A nanobody against a Rhodobacterales beta/gamma crystallin

Target, a beta/gamma crystallin from Rhodobacterales, possibly one domain of the protein: MKLNVKTLALVALATCAAVPASANTFLGARMAADTSDVDIISVPGPALVREVRFCVVNCAVHFGDVDVRFAIGTSQDLPVRRIVRPGNCTNWLDLRGPVRNIDEIRFRYQTIVNAGPQAIVTAHGR

Starting nanobody: QVQLVESGGGLVQPGRSLRLSCAASGYSLRFLKLAWYRQAPGKQRELVASISDDGSTKYADSVKGRFTISRDNGKNTVYLQMNSLKPEDTAVYYCNVMGLNYWGQGTQVTVSS

In silico complex, binder last:
Amino acid sequence: MKLNVKTLALVALATCAAVPASANTFLGARMAADTSDVDIISVPGPALVREVRFCVVNCAVHFGDVDVRFAIGTSQDLPVRRIVRPGNCTNWLDLRGPVRNIDEIRFRYQTIVNAGPQAIVTAHGR
Amino acid sequence: QVQLVESGGGLVQPGRSLRLSCAASGYSLRFLKLAWYRQAPGKQRELVASISDDGSTKYADSVKGRFTISRDNGKNTVYLQMNSLKPEDTAVYYCNVMGLNYWGQGTQVTVSS
């Protein structure tokens, strides 16, 4: 007797998960320069999100702190401080307060440069 | 350097269709937002359509209902299906990762009797 339950799956009350899936916002991308230690993603239009994450393609990126500037003129420092390998992302990082309208993201980083294309950092919100 | 190479343009009569392709080399499209732009002679380059990493799309009003952007991450390729073409669609079409300022040669689309 093997049916069970994918119905369990529903119990997983994944109802919570459905809400985050409805709001994935691309905030921008930036090619990480070879020796630069700070780059900026300018975020166009209203970008109303509660969490952010950063993803990397091409080459690994060692993130330092990331400064998220809000449209109202305040900012929040996110101590990311980890290596993200190409094809991977940080966890979702919580923004303080209510839904935030992001204006700019400044990220400090180092790249592991070898003979290849530069890293690309993408920023995402939800 | 990251490269996007456009293809599929040509000369067609009004009312006909073309499908443009944009192949990426040197990197994965997996997390990227991609877009098609066009530039007619003497005009500014304009956004035609965009597709986010989650598949969400947006279109310029002048092409809504006629053009469809899509992506195939397995082939590292973005497409623009252009139906019901009009002479005002005549332009060089470029694909680009939104937020990055790299432009190739583009592909010419000419709609003329």

The site consists mostly of target strands, at T25–F26, A29–M31, C55–V57, G87–C89, I120, T122 and H124, with N24, N58 and P117 in loops. Numbering is sequential along each chain and follows no antibody scheme. All structures here, and all verdicts on whether a change helps or harms binding, come from computation rather than measurement.

In the starting nanobody, CDR1 places F31 against target C55, V57 and G87–C89, L32 against target T122 and K33 against target F26, while its R30 hydrogen-bonds to the backbone of target G87. In CDR3, L100 lies on target A29, R30 and I120, and Y102 shares target M31 with framework V2. Every replacement is in the nanobody, and each mutant is made from and compared with the working design, the best one so far.

The first mutant combines Y27T and K33M in CDR1 and is predicted to bind far better. Where tyrosine only grazed target N58 and I120, threonine hydrogen-bonds to N58. The neighboring nanobody S28 gains contact with target V57 and a backbone hydrogen bond to N58. Methionine keeps the lysine's contact with target F26, offering that ring a flexible chain without a charge. Either replacement could supply the gain, and both enter the working design.

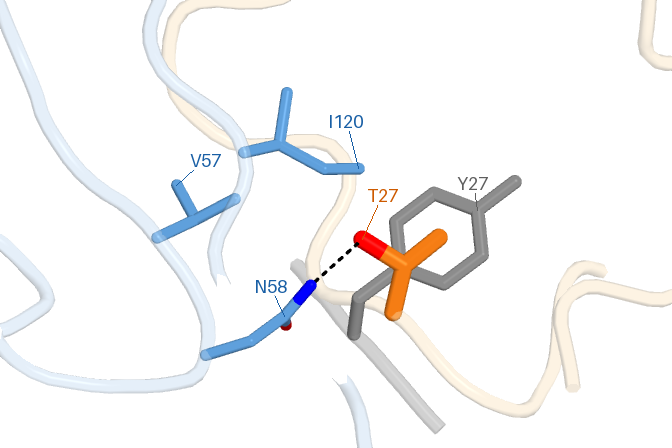
Y27T beside target V57, N58 and I120, with the old side chain gray, the new one orange and target residues blue. Each close-up shows one of several predicted models, with close polar atoms joined by dashes; the text follows the consensus of the predictions, so the two can differ.

D53F, in CDR2, is predicted to destabilize the complex. Aspartate skims target N24 and H124, whereas phenylalanine rests against both. The added contact brings no benefit, perhaps because a large nonpolar ring suits these polar neighbors poorly. It is discarded.

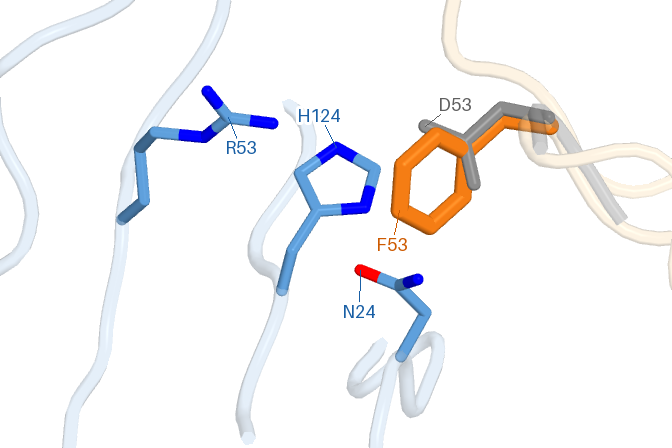
D53F with target N24, R53 and H124.

With D53Q at the same position, the modelled interaction is essentially unchanged. Glutamine reaches target H124, lying against it and forming a hydrogen bond that aspartate lacked. Such a bond may only repay the cost of displacing water. The working design keeps D53.

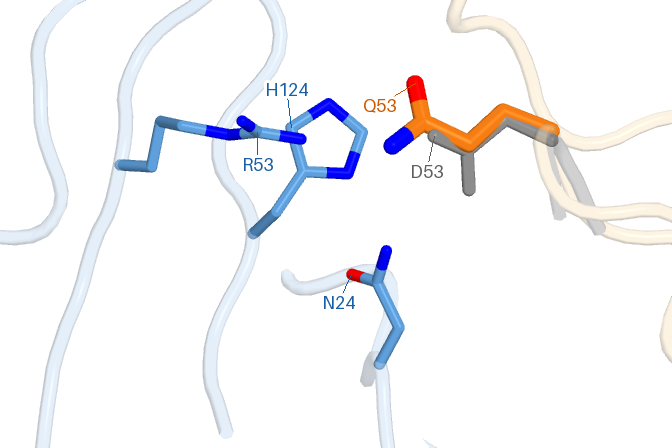
D53Q with target N24, R53 and H124.

R30T in CDR1, together with D53S and D54M in CDR2, is strongly disfavored by the calculation. Threonine keeps the arginine's faint contact with target V57 but not with G87, serine still brushes target H124, and methionine takes over the aspartate's contact with target N24. These small shifts do not explain so large a loss, although the mutant also sheds three charges. It is set aside.

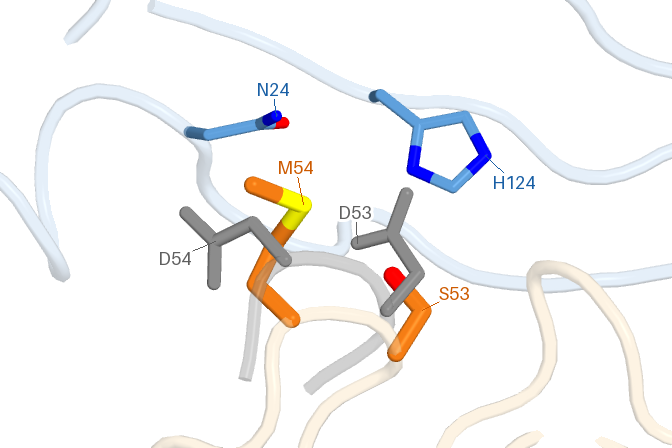
D53S and D54M near target N24 and H124.

The CDR1 pair S28H and F31M is expected to give a much weaker binder. Histidine preserves the backbone hydrogen bond to target N58 but loses the serine's contact with V57, which nanobody L32 now meets. Phenylalanine spanned target C55, V57, G87–C89 and T122, while methionine reaches only C55 and G87. A thin chain plausibly covers this patch less well than a ring, though S28H may contribute. Neither is kept.

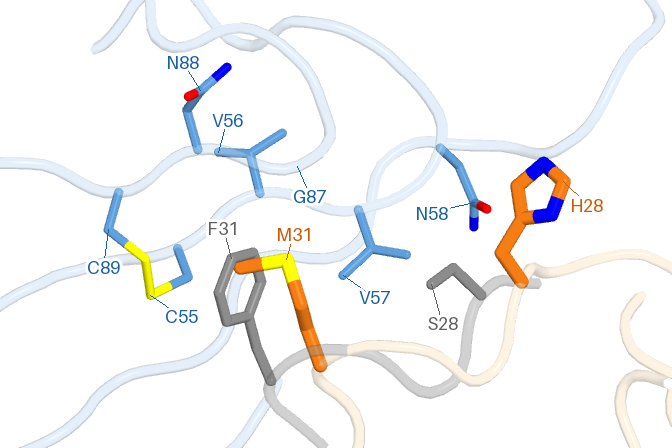
S28H and F31M by target C55–N58 and G87–C89.

A mutant carrying L32K and M33F in CDR1 is predicted to bind far worse. It cannot be placed reliably on the target, so its contacts are unknown. In the working design, leucine lies at the edge of target F26, I120 and T122, and methionine rests on F26. A charge near that largely nonpolar surface could be costly, as could a rigid ring at position 33. Both are dropped.

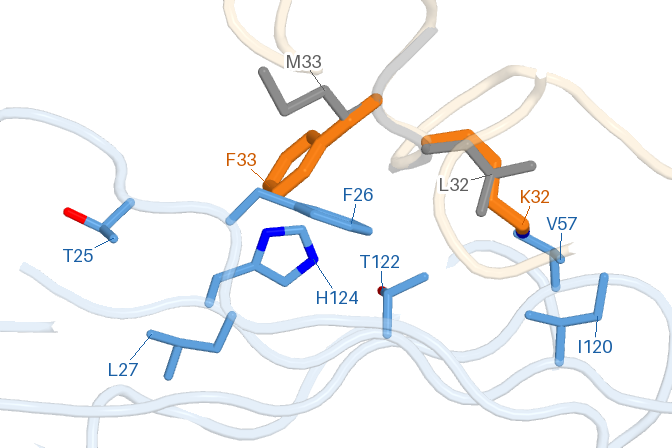
L32K and M33F laid onto the earlier design's pose, near target F26, V57, I120 and T122.

Combining S28I, F31W and D54G is predicted to destabilize the complex severely. Again no dependable arrangement emerges. The replacements add bulk where serine meets target V57 and N58, enlarge the ring on the patch around target C55, and remove the side chain touching target N24. Crowding in CDR1 is one possible cause, and the working design stands.

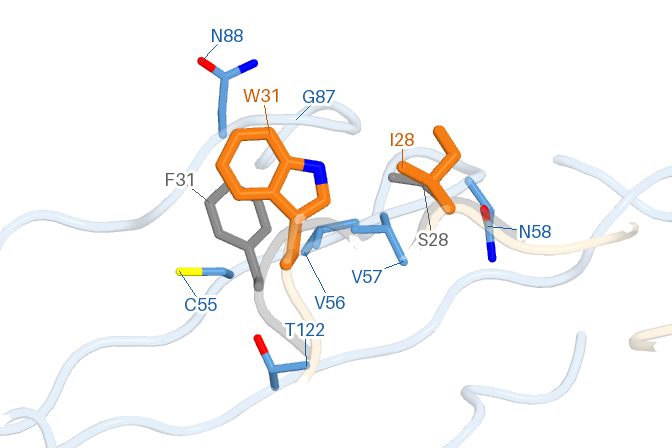
S28I and F31W laid onto the earlier design's pose, near target C55–N58, G87 and N88.

D53G in CDR2 with Y102S in CDR3 leaves predicted binding about where it was. The aspartate's light touch on target N24 and H124 disappears, as does the tyrosine's contact with target M31, and neither new residue finds a lasting partner. Both original side chains therefore seem dispensable, but the mutant offers no advantage and is not adopted.

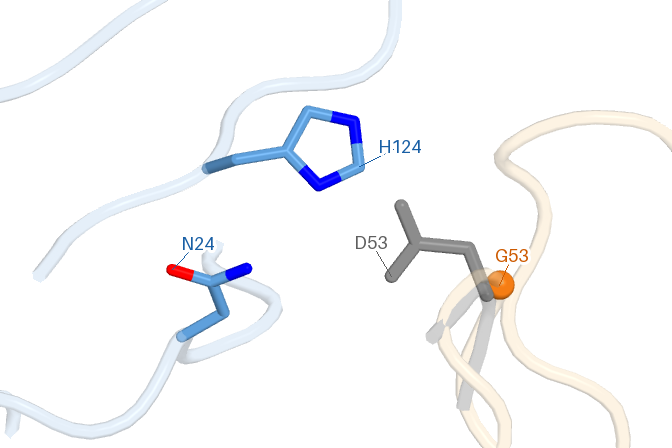
D53G near target N24 and H124.

When L32N in CDR1 accompanies D54W in CDR2, the modelled interaction gets much weaker. The mutant's placement is too uncertain to assign contacts. Asparagine puts a polar amide where leucine bordered target F26, I120 and T122, and tryptophan puts a bulky ring where aspartate met target N24. Either could be responsible, and neither is retained.

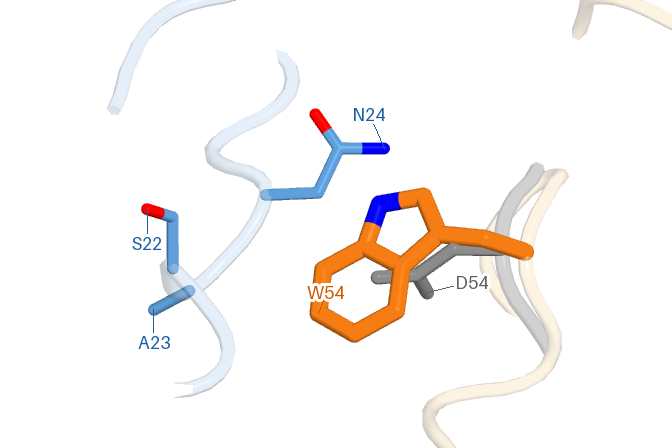
D54W laid onto the earlier design's pose, beside target S22, A23 and N24.

G26M, in CDR1, is predicted to stabilize the complex. Glycine has no side chain and only approaches target N58 and P117, whereas methionine settles against target G116. The likely benefit is extra nonpolar contact with a loop whose glycine leaves the backbone accessible. M26 joins the working design.

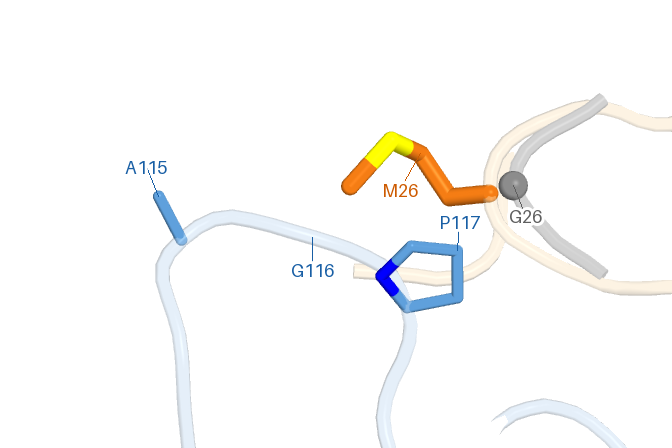
G26M beside target A115, G116 and P117.

For F31S in CDR1 with D54Y in CDR2, the calculation predicts far poorer binding. It finds no trustworthy position for the nanobody. Serine is too small to cover the patch around target C55 and V57 as phenylalanine does, while tyrosine adds bulk where aspartate now only grazes target N24. Losing the phenylalanine is a plausible cause, but the two effects cannot be separated. The mutant is discarded.

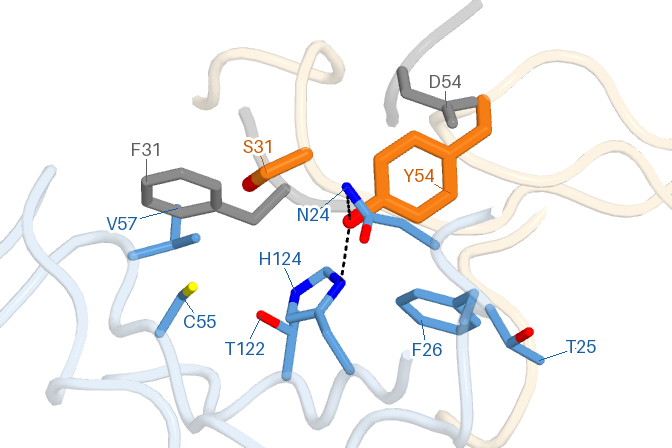
F31S and D54Y with target N24, F26, C55, V57, T122 and H124.

L100E, in CDR3, is expected to make a far weaker binder. Leucine lies across target A29, R30 and I120, but with glutamate the model has no convincing way to seat the nanobody. Although target R30 might seem to invite a salt bridge, the result suggests that this spot needs nonpolar contact and tolerates a carboxylate poorly. L100 stays.

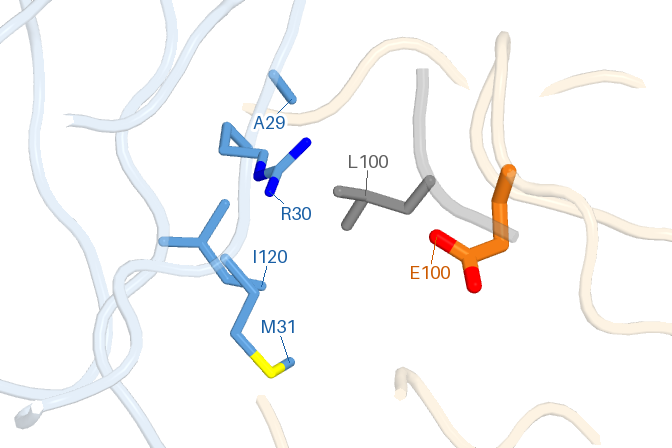
L100E laid onto the earlier design's pose, with target A29, R30, M31 and I120.

The pairing of T27K in CDR1 and L100I in CDR3 is disfavored by the calculation. Lysine bonds to target N58 through its own backbone, while nanobody S28 loses its bond to N58 and nanobody M26 leaves target G116. Isoleucine keeps target A29 and R30 but trades I120 for M31. New contacts, from nanobody V2 to target M31 and nanobody R30 to the target G87 backbone, apparently do not compensate. The loss may arise in either loop, and neither replacement is kept.

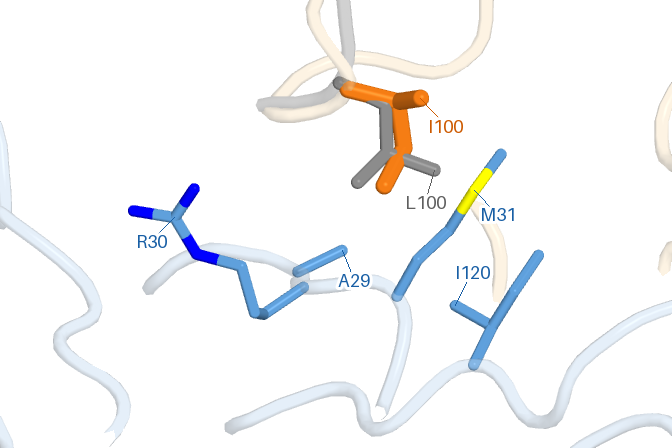
L100I with target A29, R30, M31 and I120.

A mutant with T27R and R30S in CDR1 and G99L in CDR3 is predicted to bind much worse. Arginine lies along target N58 and hydrogen-bonds with it, serine remains marginal at target V57, and leucine reaches target F26, G28 and P44, where glycine only brushed A29. Nanobody V2 gains target M31 and Q118, and nanobody M26 moves from target G116 to I120. However, nanobody S28 loses its bond to target N58, and nanobody F31 leaves target V57. The new contacts seem to come at the expense of the fit of CDR1, and the mutant is set aside.

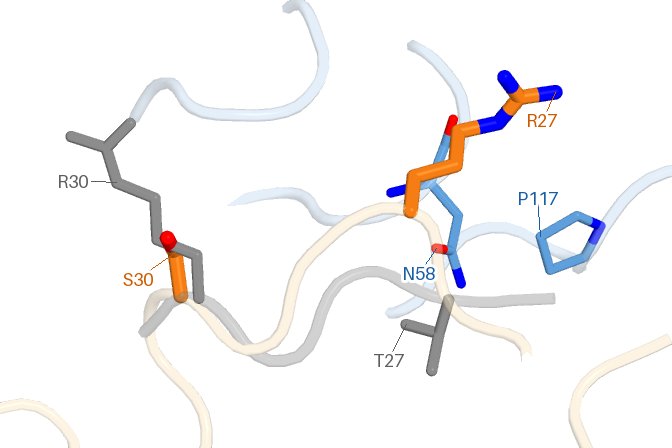
T27R and R30S near target N58 and P117, with the old nanobody laid onto the new pose.

With M26G and F31L in CDR1, the modelled interaction weakens sharply. Restoring glycine gives up the contact with target G116. Leucine retains target C55, V57, G87 and C89 but misses N88 and T122, even as nanobody R30 bonds to the target G87 backbone and nanobody L32 meets V57. The loss exceeds the earlier gain from G26M, suggesting that leucine is itself a poor substitute for the ring. M26 and F31 remain.

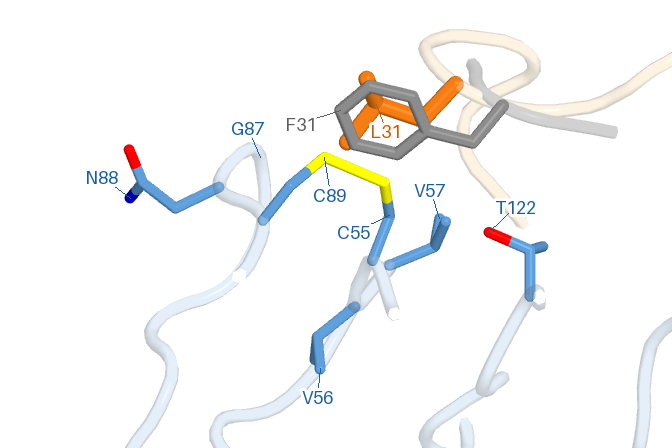
F31L with target C55–V57, G87–C89 and T122.

Y102M, in CDR3, is predicted to bind about equally well. Methionine makes only glancing contact with target M31, on which tyrosine rested, while nanobody F31 gains target V56 and nanobody L32 gains target T122. Position 102 again appears tolerant, and the working design is unchanged.

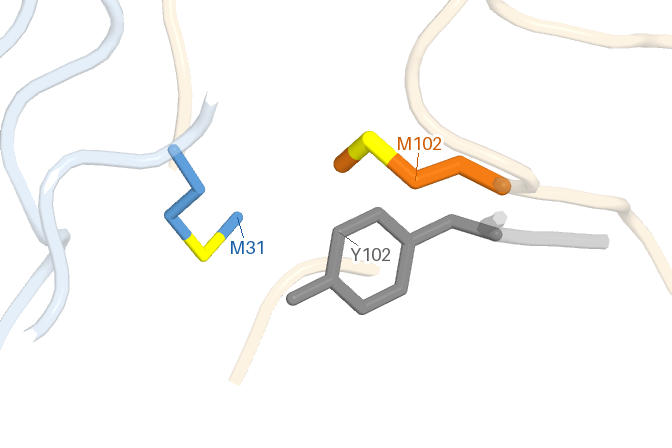
Y102M beside target M31.

S52N in CDR2, with M98Q and Y102F in CDR3, is favored by the calculation. Serine only skimmed target F26, whereas the longer asparagine hydrogen-bonds to the backbone of target N24. Glutamine, like methionine before it, stays at the fringe of target F26 and A29. Phenylalanine preserves the ring contact with target M31, and nanobody L32 closes onto target T122. The new hydrogen bond is an attractive explanation, but no mutant isolates it. All three replacements are carried forward.

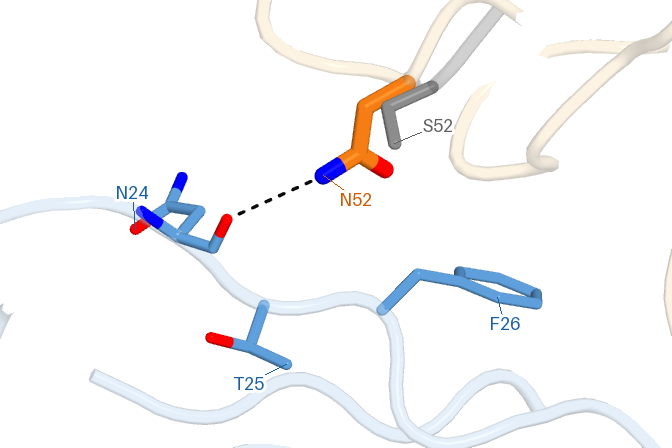
S52N with target N24, T25 and F26.

This mutant is the best design overall, carrying G26M, Y27T, K33M, S52N, M98Q and Y102F. Its interface is modelled with confidence, and it is predicted to bind far better than the starting nanobody.

Final nanobody: QVQLVESGGGLVQPGRSLRLSCAASMTSLRFLMLAWYRQAPGKQRELVASINDDGSTKYADSVKGRFTISRDNGKNTVYLQMNSLKPEDTAVYYCNVQGLNFWGQGTQVTVSS

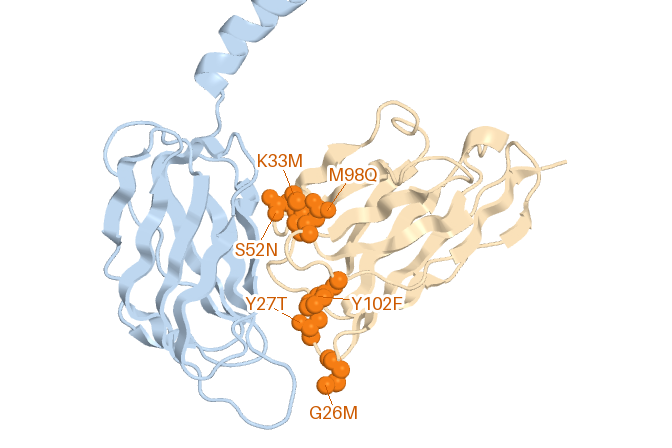
The whole final complex, with the target pale blue, the nanobody pale orange and side chains that differ from the start as orange spheres.

For this target, the predictions favor a binder built on two side chains: phenylalanine at position 31, spread over target C55–V57, G87–C89 and T122, and leucine at position 100, on target A29, R30 and I120. Around them, they favor small polar residues at 27 and 28, hydrogen-bonded to target N58, and nonpolar chains at 32 and 33, facing target T122 and F26. Methionine at 26 helps on its own, although its contact with target G116 is not among the firm ones in the final model. Asparagine at 52, reaching the target N24 backbone, belongs to a favored combination. Position 102 accepts varied side chains, and 53 can be small or polar.

The predictions argue most directly against glutamate at 100 and phenylalanine at 53. They also disfavor every mutant that replaces the binder's F31, L32, S28, R30 or D54, or puts a long basic chain at 27, though each of these changes comes with others. Added contacts alone do not ensure better predicted binding, and the favored designs all keep CDR1 seated against target V57 and N58.